# Side-chain swaps in a nanobody against PaaI

The target is the hydroxyphenylacetyl-CoA thioesterase PaaI from Candidatus Verstraetearchaeota.

Target sequence: MFRDEPYNDMQELLSKDRIASVFGIRMLECSPGKCRMEMVVDERMLNAYGSCHGSAIFALADVAFAVSCNSSGVKSVALSMNINYRRPVRGGDRLVAEAKEESGGSTTALYRIRITNSEGKLVALADGLAYRIRG

Starting nanobody, numbered sequentially rather than by an antibody scheme: QVQLVESGGGLVQAGGSLRLSCAASRSIAGVNYIGWYRQAPGKQRELVADITKDGREYYADSVKGRFTIARDNAKNTAYLQMNSLKPEDTAVYYCNAYMHTKGAIDLWGQGTQVTVSS

Structure prediction before any mutation:
Amino acid sequence: MFRDEPYNDMQELLSKDRIASVFGIRMLECSPGKCRMEMVVDERMLNAYGSCHGSAIFALADVAFAVSCNSSGVKSVALSMNINYRRPVRGGDRLVAEAKEESGGSTTALYRIRITNSEGKLVALADGLAYRIRG
Amino acid sequence: QVQLVESGGGLVQAGGSLRLSCAASRSIAGVNYIGWYRQAPGKQRELVADITKDGREYYADSVKGRFTIARDNAKNTAYLQMNSLKPEDTAVYYCNAYMHTKGAIDLWGQGTQVTVSS
């Protein structure tokens, strides 16, 4: 069922995100235009070489972006995302994504998403362009 | 099925201490994380502290050095010792138990109010 109303509670928004549930993505903190999310890499996320699949890392980035851009109470959707993978990740590693608004106006906003491993090393860097759906 | 019940909240002056308890209605030994989130008026919930089933602890930067989490699997209880409390720690504190098997299972208590007066 489609929903047109914005979420004001980001924990509620996250609880309704089925991809976030599949990957075990949880929210650590959130404020307007900024959030921190966590994912622990499990066996189902490994690629054929035994490292974390880029699609799982992207799911973390995408959910962090979605929570962050919706955190102001205005329904927002993704227009575009780009990701660059900088470091392989082993099974069992804990990834933290920080999504932050870098530039924004009334209609669109640009976000940067940084993903780090348990040692604080950069795993991936993403950019997201959000479209704000105002009534 | 599993119920989480918080206790130990209340009103305290700045610099004081409180100890929160979260009692689970059944075993928490297999739960991946148990801990606390907090929510101040007009803000989102934020993770304050949790502890994994293998004993690894996490603390938000804003509470490191002041709060201590513990897990007693025999009593199905988690504890949050909150020291050197500040007015900005004022919030509803929610116990949370988190489990990820085939999908996330996310259990929440009803919350307990902590108010720190200046």

All structures and binding outcomes here are computed predictions, and none has been measured.

## Tyr58 to Arg

The binder's Tyr58, in CDR2, only grazes the target's Leu28, Arg36 and Arg94. Here the swap to Arg raises predicted binding, making this the best design so far.

Arg58 forms a salt bridge with target Glu38, which probably outweighs the repulsion from target Arg26 and Arg94 nearby. The binder's Tyr37 also gains a hydrogen bond to Arg26.

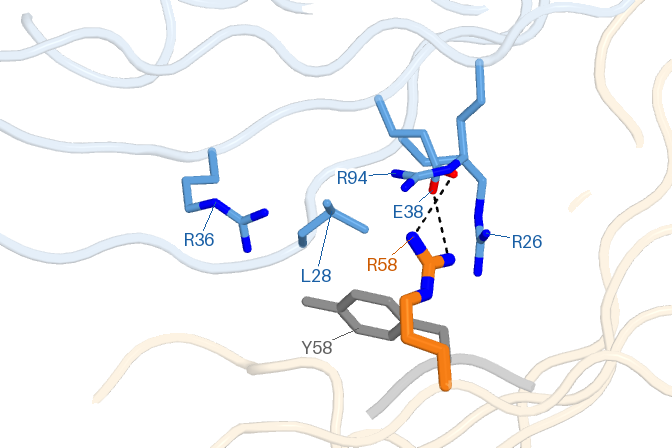
Tyr58 to Arg near target Arg26, Glu38 and Arg94, with the old side chain gray, the new one orange and target residues blue. The close-ups each come from a single predicted structure, whose polar contacts are dashed; the discussion ignores those that don't recur across predictions.

## Tyr33 to Thr, Tyr98 to Val, Thr101 to Asn

Tyr33 in CDR1 and Tyr98 in CDR3 both rest against target Arg26. Tyr98 also touches target Gly24 and hydrogen-bonds to its backbone, while Thr101's backbone bonds to target Arg44. The modelled hold on the target becomes far looser.

The binder shifts, and of the new residues only Val98 keeps a contact, with Arg26. That arginine trades its salt bridge with binder Asp50 for one with binder Asp106. Losing both rings around it is a plausible cause, though the swaps cannot be separated.

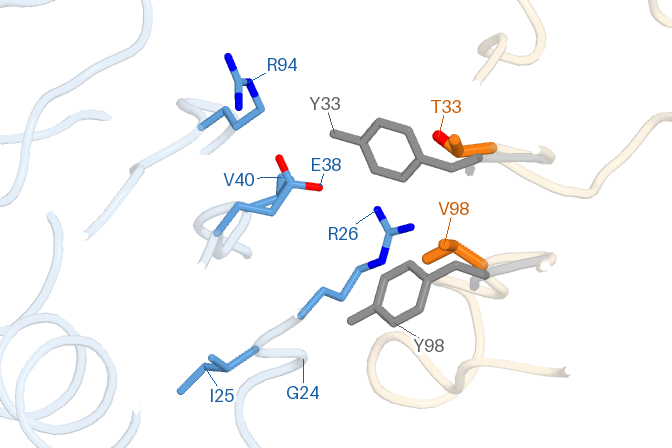
Tyr98 to Val and Tyr33 to Thr around target Gly24 and Arg26.

## Thr101 to His, Ala104 to Gln

In CDR3, Thr101 has its bond to target Arg44, and Ala104 sits against target Ser21, hydrogen-bonded backbone to backbone. Modelled in complex, this variant seems no different as a binder, and it is not kept.

His101 finds no lasting partner, and Gln104 merely brushes the target's Ser21 and Gly24. Apparently neither original hydrogen bond is essential.

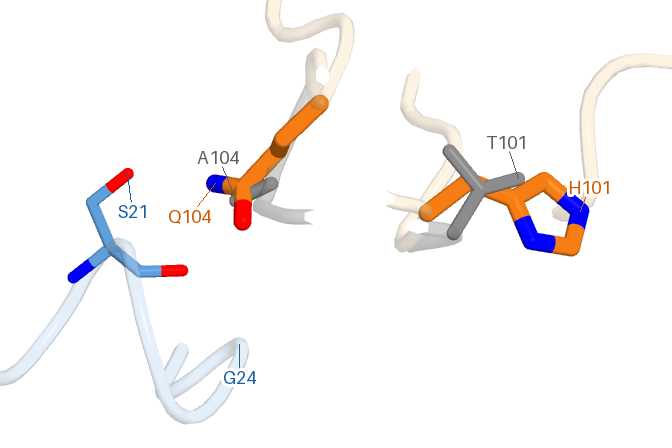
Ala104 to Gln and Thr101 to His, with target Ser21 and Gly24.

## Asp50 to Ser, Arg58 to Lys

Both CDR2 residues make salt bridges, Asp50 with target Arg26 and Arg58 with target Glu38. The computed result is much weaker binding.

No reliable complex emerges, so there are no new contacts to read. Lysine preserves a charge and serine does not, so I suspect the loss of Asp50.

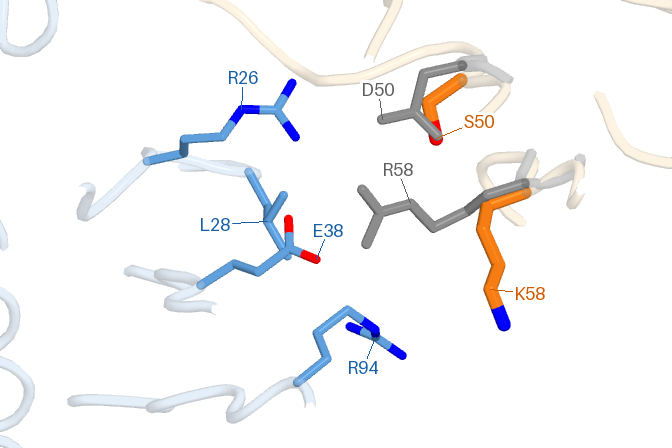
Arg58 to Lys and Asp50 to Ser, laid onto the earlier pose beside target Arg26 and Glu38.

## Asn96 to Gly, Gly103 to Tyr, Ala104 to Ile

Asn96 hydrogen-bonds to target Arg26, while Gly103 skims target Ser21 and Ala104 lies against it. I'd call this trio a heavy loser for predicted binding.

The binder cannot be placed with confidence. A lost hydrogen bond, crowding near Ser21 or a reshaped CDR3 could each be responsible.

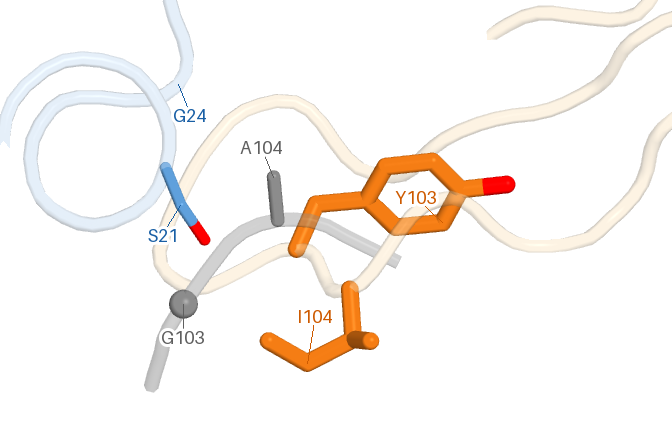
Ala104 to Ile and Gly103 to Tyr, laid onto the earlier pose by target Ser21 and Gly24.

## Arg58 to Tyr, His100 to Arg

Arg58 pairs with target Glu38. His100, in CDR3, nestles against target Phe23 and Gly24 and hydrogen-bonds to the backbone of Val22 and Gly24. Here the swaps lower predicted binding.

Tyr58 makes no lasting contact, and Arg100 leans on target Val40 instead. Undoing the earlier gain at 58 could explain the drop, so the effect of Arg100 is uncertain.

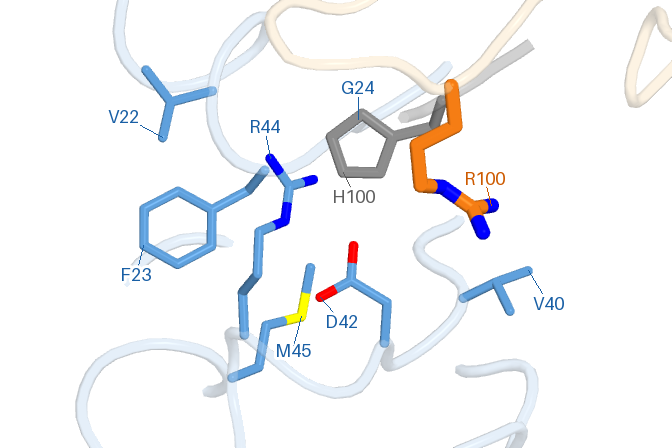
His100 to Arg among target Val22, Phe23, Gly24 and Val40.

## Tyr33 to Ile

This swap alone replaces the CDR1 ring lying against target Arg26. The predicted grip is looser.

Ile33 hardly reaches the arginine, binder Asp50 loses its salt bridge to it, and binder His100 lets go of target Val22 and Phe23. A flat ring probably supports Arg26 in a way that a branched side chain cannot.

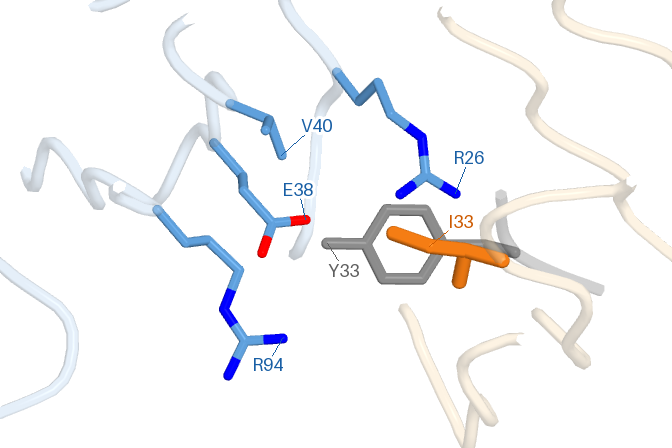
Tyr33 to Ile beside target Arg26 and Glu38.

## Ala104 to Gly

Ala104 meets target Ser21 through close packing and a backbone hydrogen bond. The glycine variant looks like a weaker binder in the model.

Gly104 scarcely contacts Ser21, and binder His100 loses its hold on target Val22, Phe23 and Gly24. Glycine's flexibility may unsettle the whole loop.

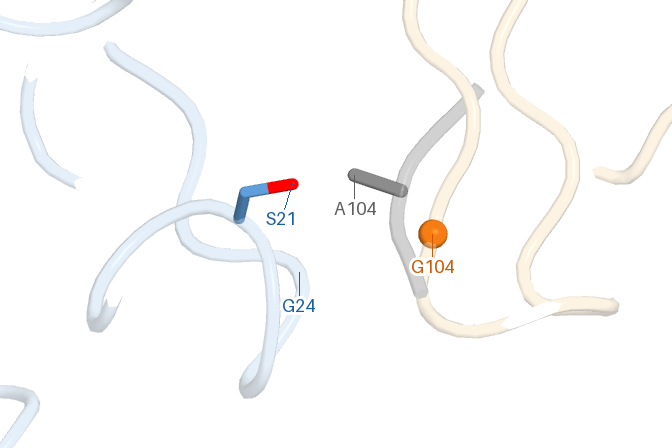
Ala104 to Gly, with target Ser21 and Gly24.

## Tyr33 to Phe, Arg58 to Gln, Ala104 to Tyr

Tyr33 flanks target Arg26, Arg58 bridges to target Glu38 between two target arginines, and Ala104 touches target Ser21. The calculation gives tighter binding, and this becomes the best design so far.

Phe33 and Tyr104 keep the packing, while Gln58 hydrogen-bonds to both Glu38 and Arg94 of the target. Binder His100 gains a bond to target Arg44, though several other hydrogen bonds go, including Tyr98's to target Gly24. A neutral amide can serve both charges without repulsion, which may help, but no single swap can take the credit.

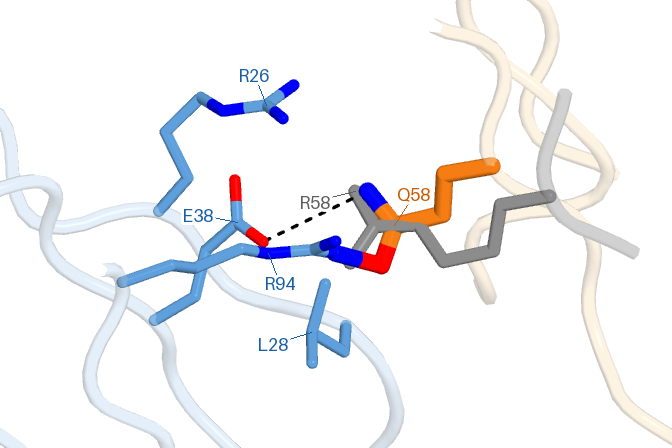
Arg58 to Gln near target Arg26, Glu38 and Arg94.

## Phe33 to Trp, Asp50 to Ser, Tyr98 to Phe

All three contact target Arg26, the rings by packing and Asp50 by charge. I'd call this combination a major loser for modelled binding.

It yields no dependable pose, perhaps because so much of the arginine's surroundings changes at once.

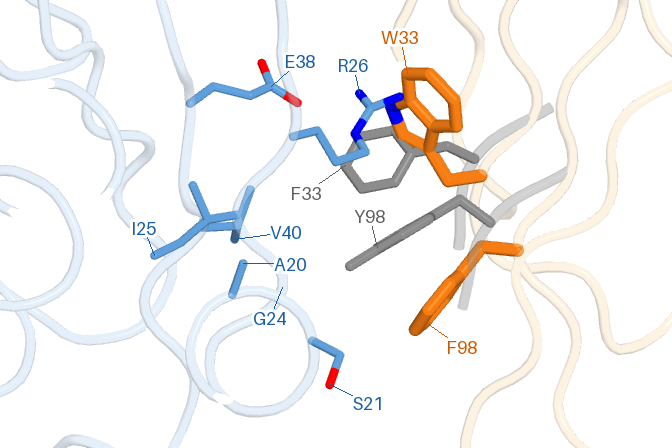
Tyr98 to Phe and Phe33 to Trp, laid onto the earlier pose around target Gly24 and Arg26.

## Lys102 to Gly

Lys102, in CDR3, has no persistent contact with the target. Here glycine lowers predicted binding.

Gly102 has no partner either, so contacts do not explain the result. Added loop flexibility is one possibility.

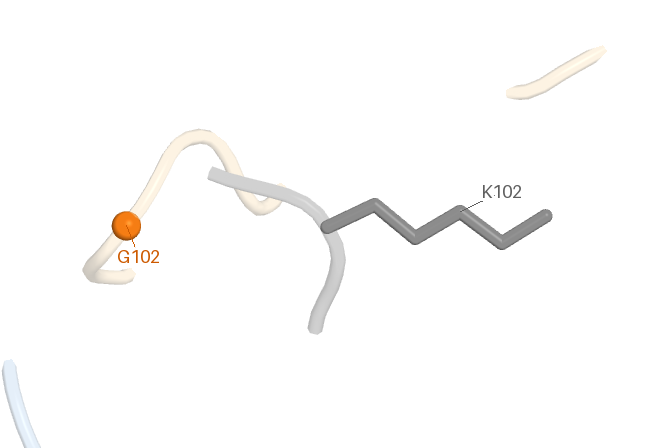
Lys102 to Gly, with the old binder laid onto the new pose and no target residue close enough to draw.

## Asp50 to Ser, Tyr98 to Phe, Thr101 to Tyr

Asp50 and Tyr98 engage target Arg26, whereas Thr101 now only grazes target Asp42 and Arg44. The expected hold is far looser.

The model finds no convincing placement. Every variant carrying Ser50 has ended this way, which hints that the salt bridge matters, although Phe98 recurs too.

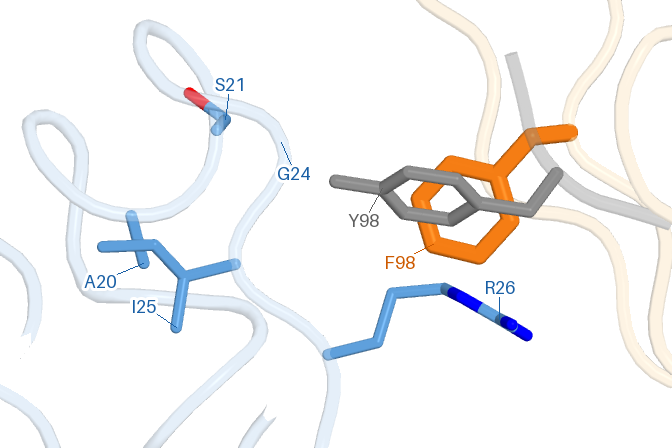
Tyr98 to Phe, laid onto the earlier pose near target Gly24 and Arg26.

## Phe33 to Met, Tyr104 to Arg, Asp106 to Gly

Phe33 lies against target Arg26 and Tyr104 against target Ser21, while Asp106 lightly touches target Gln11 and Ser15. As modelled, the variant seems a much weaker binder.

Its position on the target is unresolved. Losing the ring at 33 and adding another CDR3 glycine both resemble earlier setbacks.

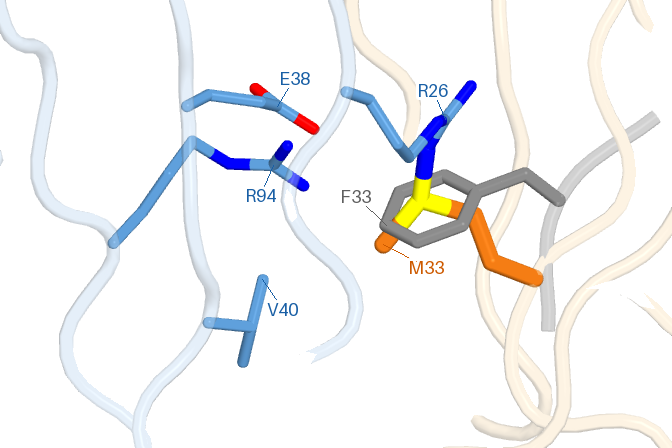
Phe33 to Met, with target Arg26 and Glu38.

## Phe33 to His

A smaller, polar ring replaces the phenyl against target Arg26. Computed binding is far weaker.

His33 still contacts the arginine, and the binder even gains hydrogen bonds elsewhere. However, packing is lost between His100 and target Gly24, and between Tyr104 and target Ser21. These changes hardly explain so large a drop, but the site seems to prefer a more hydrophobic ring.

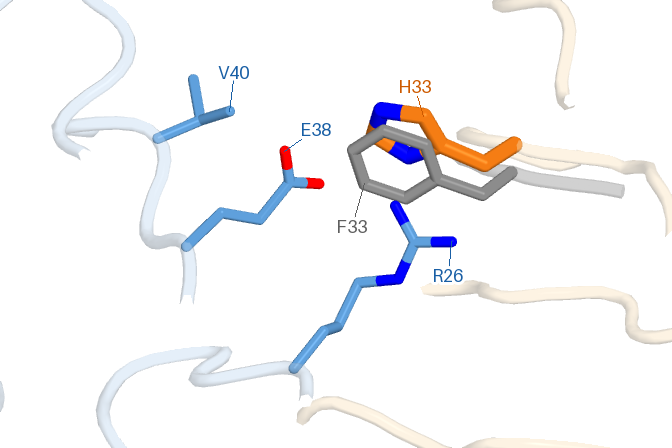
Phe33 to His beside target Arg26, Glu38 and Val40.

## Phe33 to Tyr, Tyr98 to Phe

These swaps move a hydroxyl between the two rings touching target Arg26, of which Tyr98 also meets target Gly24. I'd call the exchange a big loser for predicted binding.

No trustworthy pose results. Earlier designs tolerated Tyr33, so suspicion falls on losing the hydroxyl at 98, though the contacts do not show why it would matter.

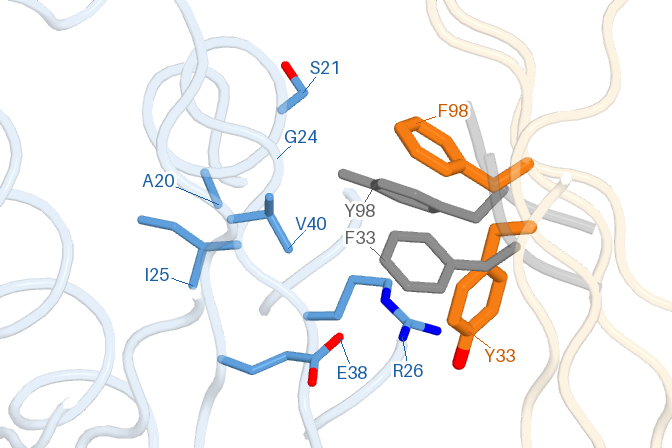
Tyr98 to Phe and Phe33 to Tyr, laid onto the earlier pose around target Gly24 and Arg26.

## Asp50 to Asn, Tyr104 to Trp

Asp50 pairs with target Arg26, close to the like-charged target Glu38, and Tyr104 rests on target Ser21. Here the swaps sharply lower predicted binding.

The complex is too uncertain to inspect. Asparagine keeps aspartate's shape without its charge, again pointing to the salt bridge, but tryptophan's bulk could contribute.

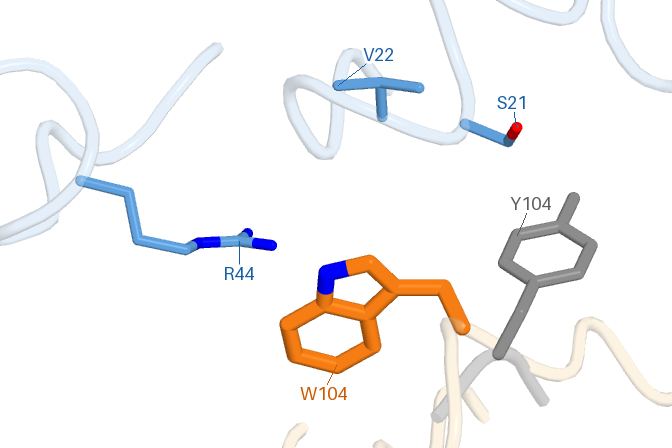
Tyr104 to Trp, laid onto the earlier pose by target Ser21, Val22 and Arg44.

## Met99 to Arg, Tyr104 to Leu

Met99 has no regular partner on the target, and Tyr104 contacts target Ser21. The modelled hold tightens, making this the best design so far.

Leu104 stays against Ser21, and Arg99 makes no lasting contact. Binder His100 regains target Phe23 and switches its hydrogen bond from target Arg44 to Asp42, while binder Arg56 comes near target Arg94. Either swap may act indirectly by seating CDR3 better.

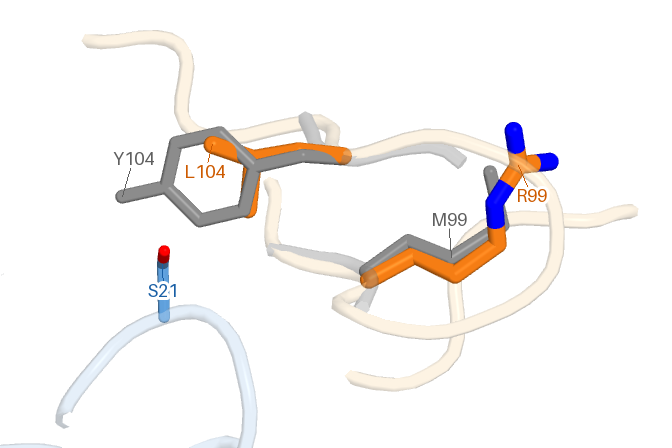
Tyr104 to Leu and Met99 to Arg, with target Ser21.

## Asp50 to Trp, Arg56 to Asp, Gln58 to Glu

Asp50 bridges to target Arg26, Arg56 sits near target Arg94, and Gln58 bonds to target Glu38 and Arg94. In the model, this variant appears a far weaker binder.

It has no credible docking position. Acids might suit Arg94, but Glu58 would also face Glu38, and Trp50 replaces a salt bridge with bulk.

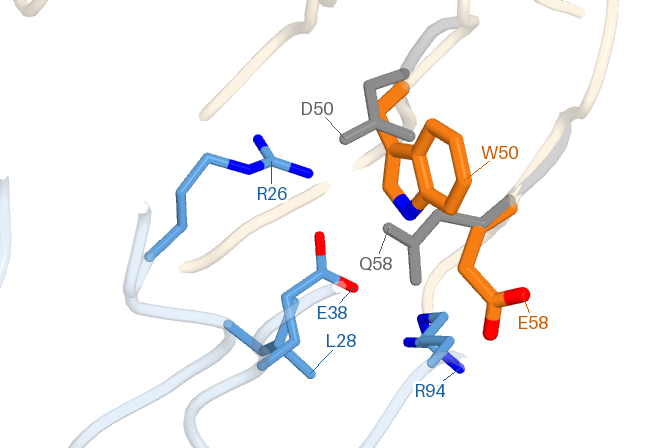
Gln58 to Glu and Asp50 to Trp, laid onto the earlier pose near target Arg26, Glu38 and Arg94.

## The best design and what the target favors

The best design overall carries Tyr33 to Phe, Tyr58 to Gln, Met99 to Arg and Ala104 to Leu. It has a confidently modelled interface and is predicted to bind far better than the starting nanobody.

Final sequence: QVQLVESGGGLVQAGGSLRLSCAASRSIAGVNFIGWYRQAPGKQRELVADITKDGREQYADSVKGRFTIARDNAKNTAYLQMNSLKPEDTAVYYCNAYRHTKGLIDLWGQGTQVTVSS

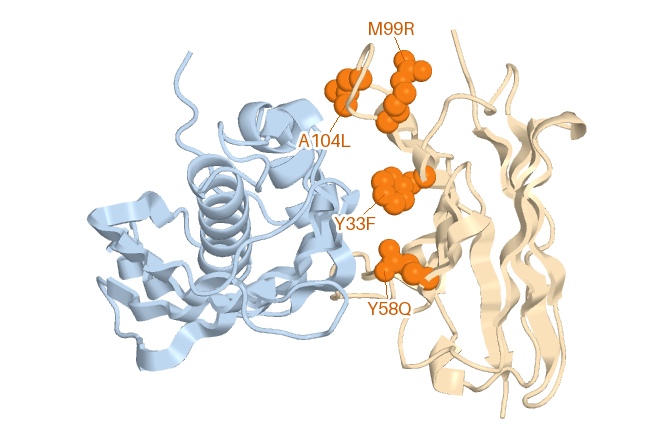
The final complex, with the target pale blue, the binder pale orange and side chains that differ from the start as orange spheres.

The predictions favor surrounding target Arg26 with a phenyl or phenol ring at binder position 33, tyrosine at 98 and aspartate at 50, although 50 and 98 never change alone. Position 58 appears to want a hydrogen-bonding partner for target Glu38, with glutamine also reaching Arg94. In CDR3, they favor His100 against target Phe23 and Gly24, and a side chain such as leucine at 104 against Ser21, here alongside Arg99.

The framework supplies the remaining contacts and is never varied. Tyr37 and Leu47 bond to the backbone of target Met27 and Leu28, Gln44 to that of Asn8 and Met10, and Arg45 and Trp108 lie against target Gln11.

The predictions argue against isoleucine or histidine at 33 and glycine at 102 or 104, and more tentatively against removing the charge at 50 or the hydroxyl at 98.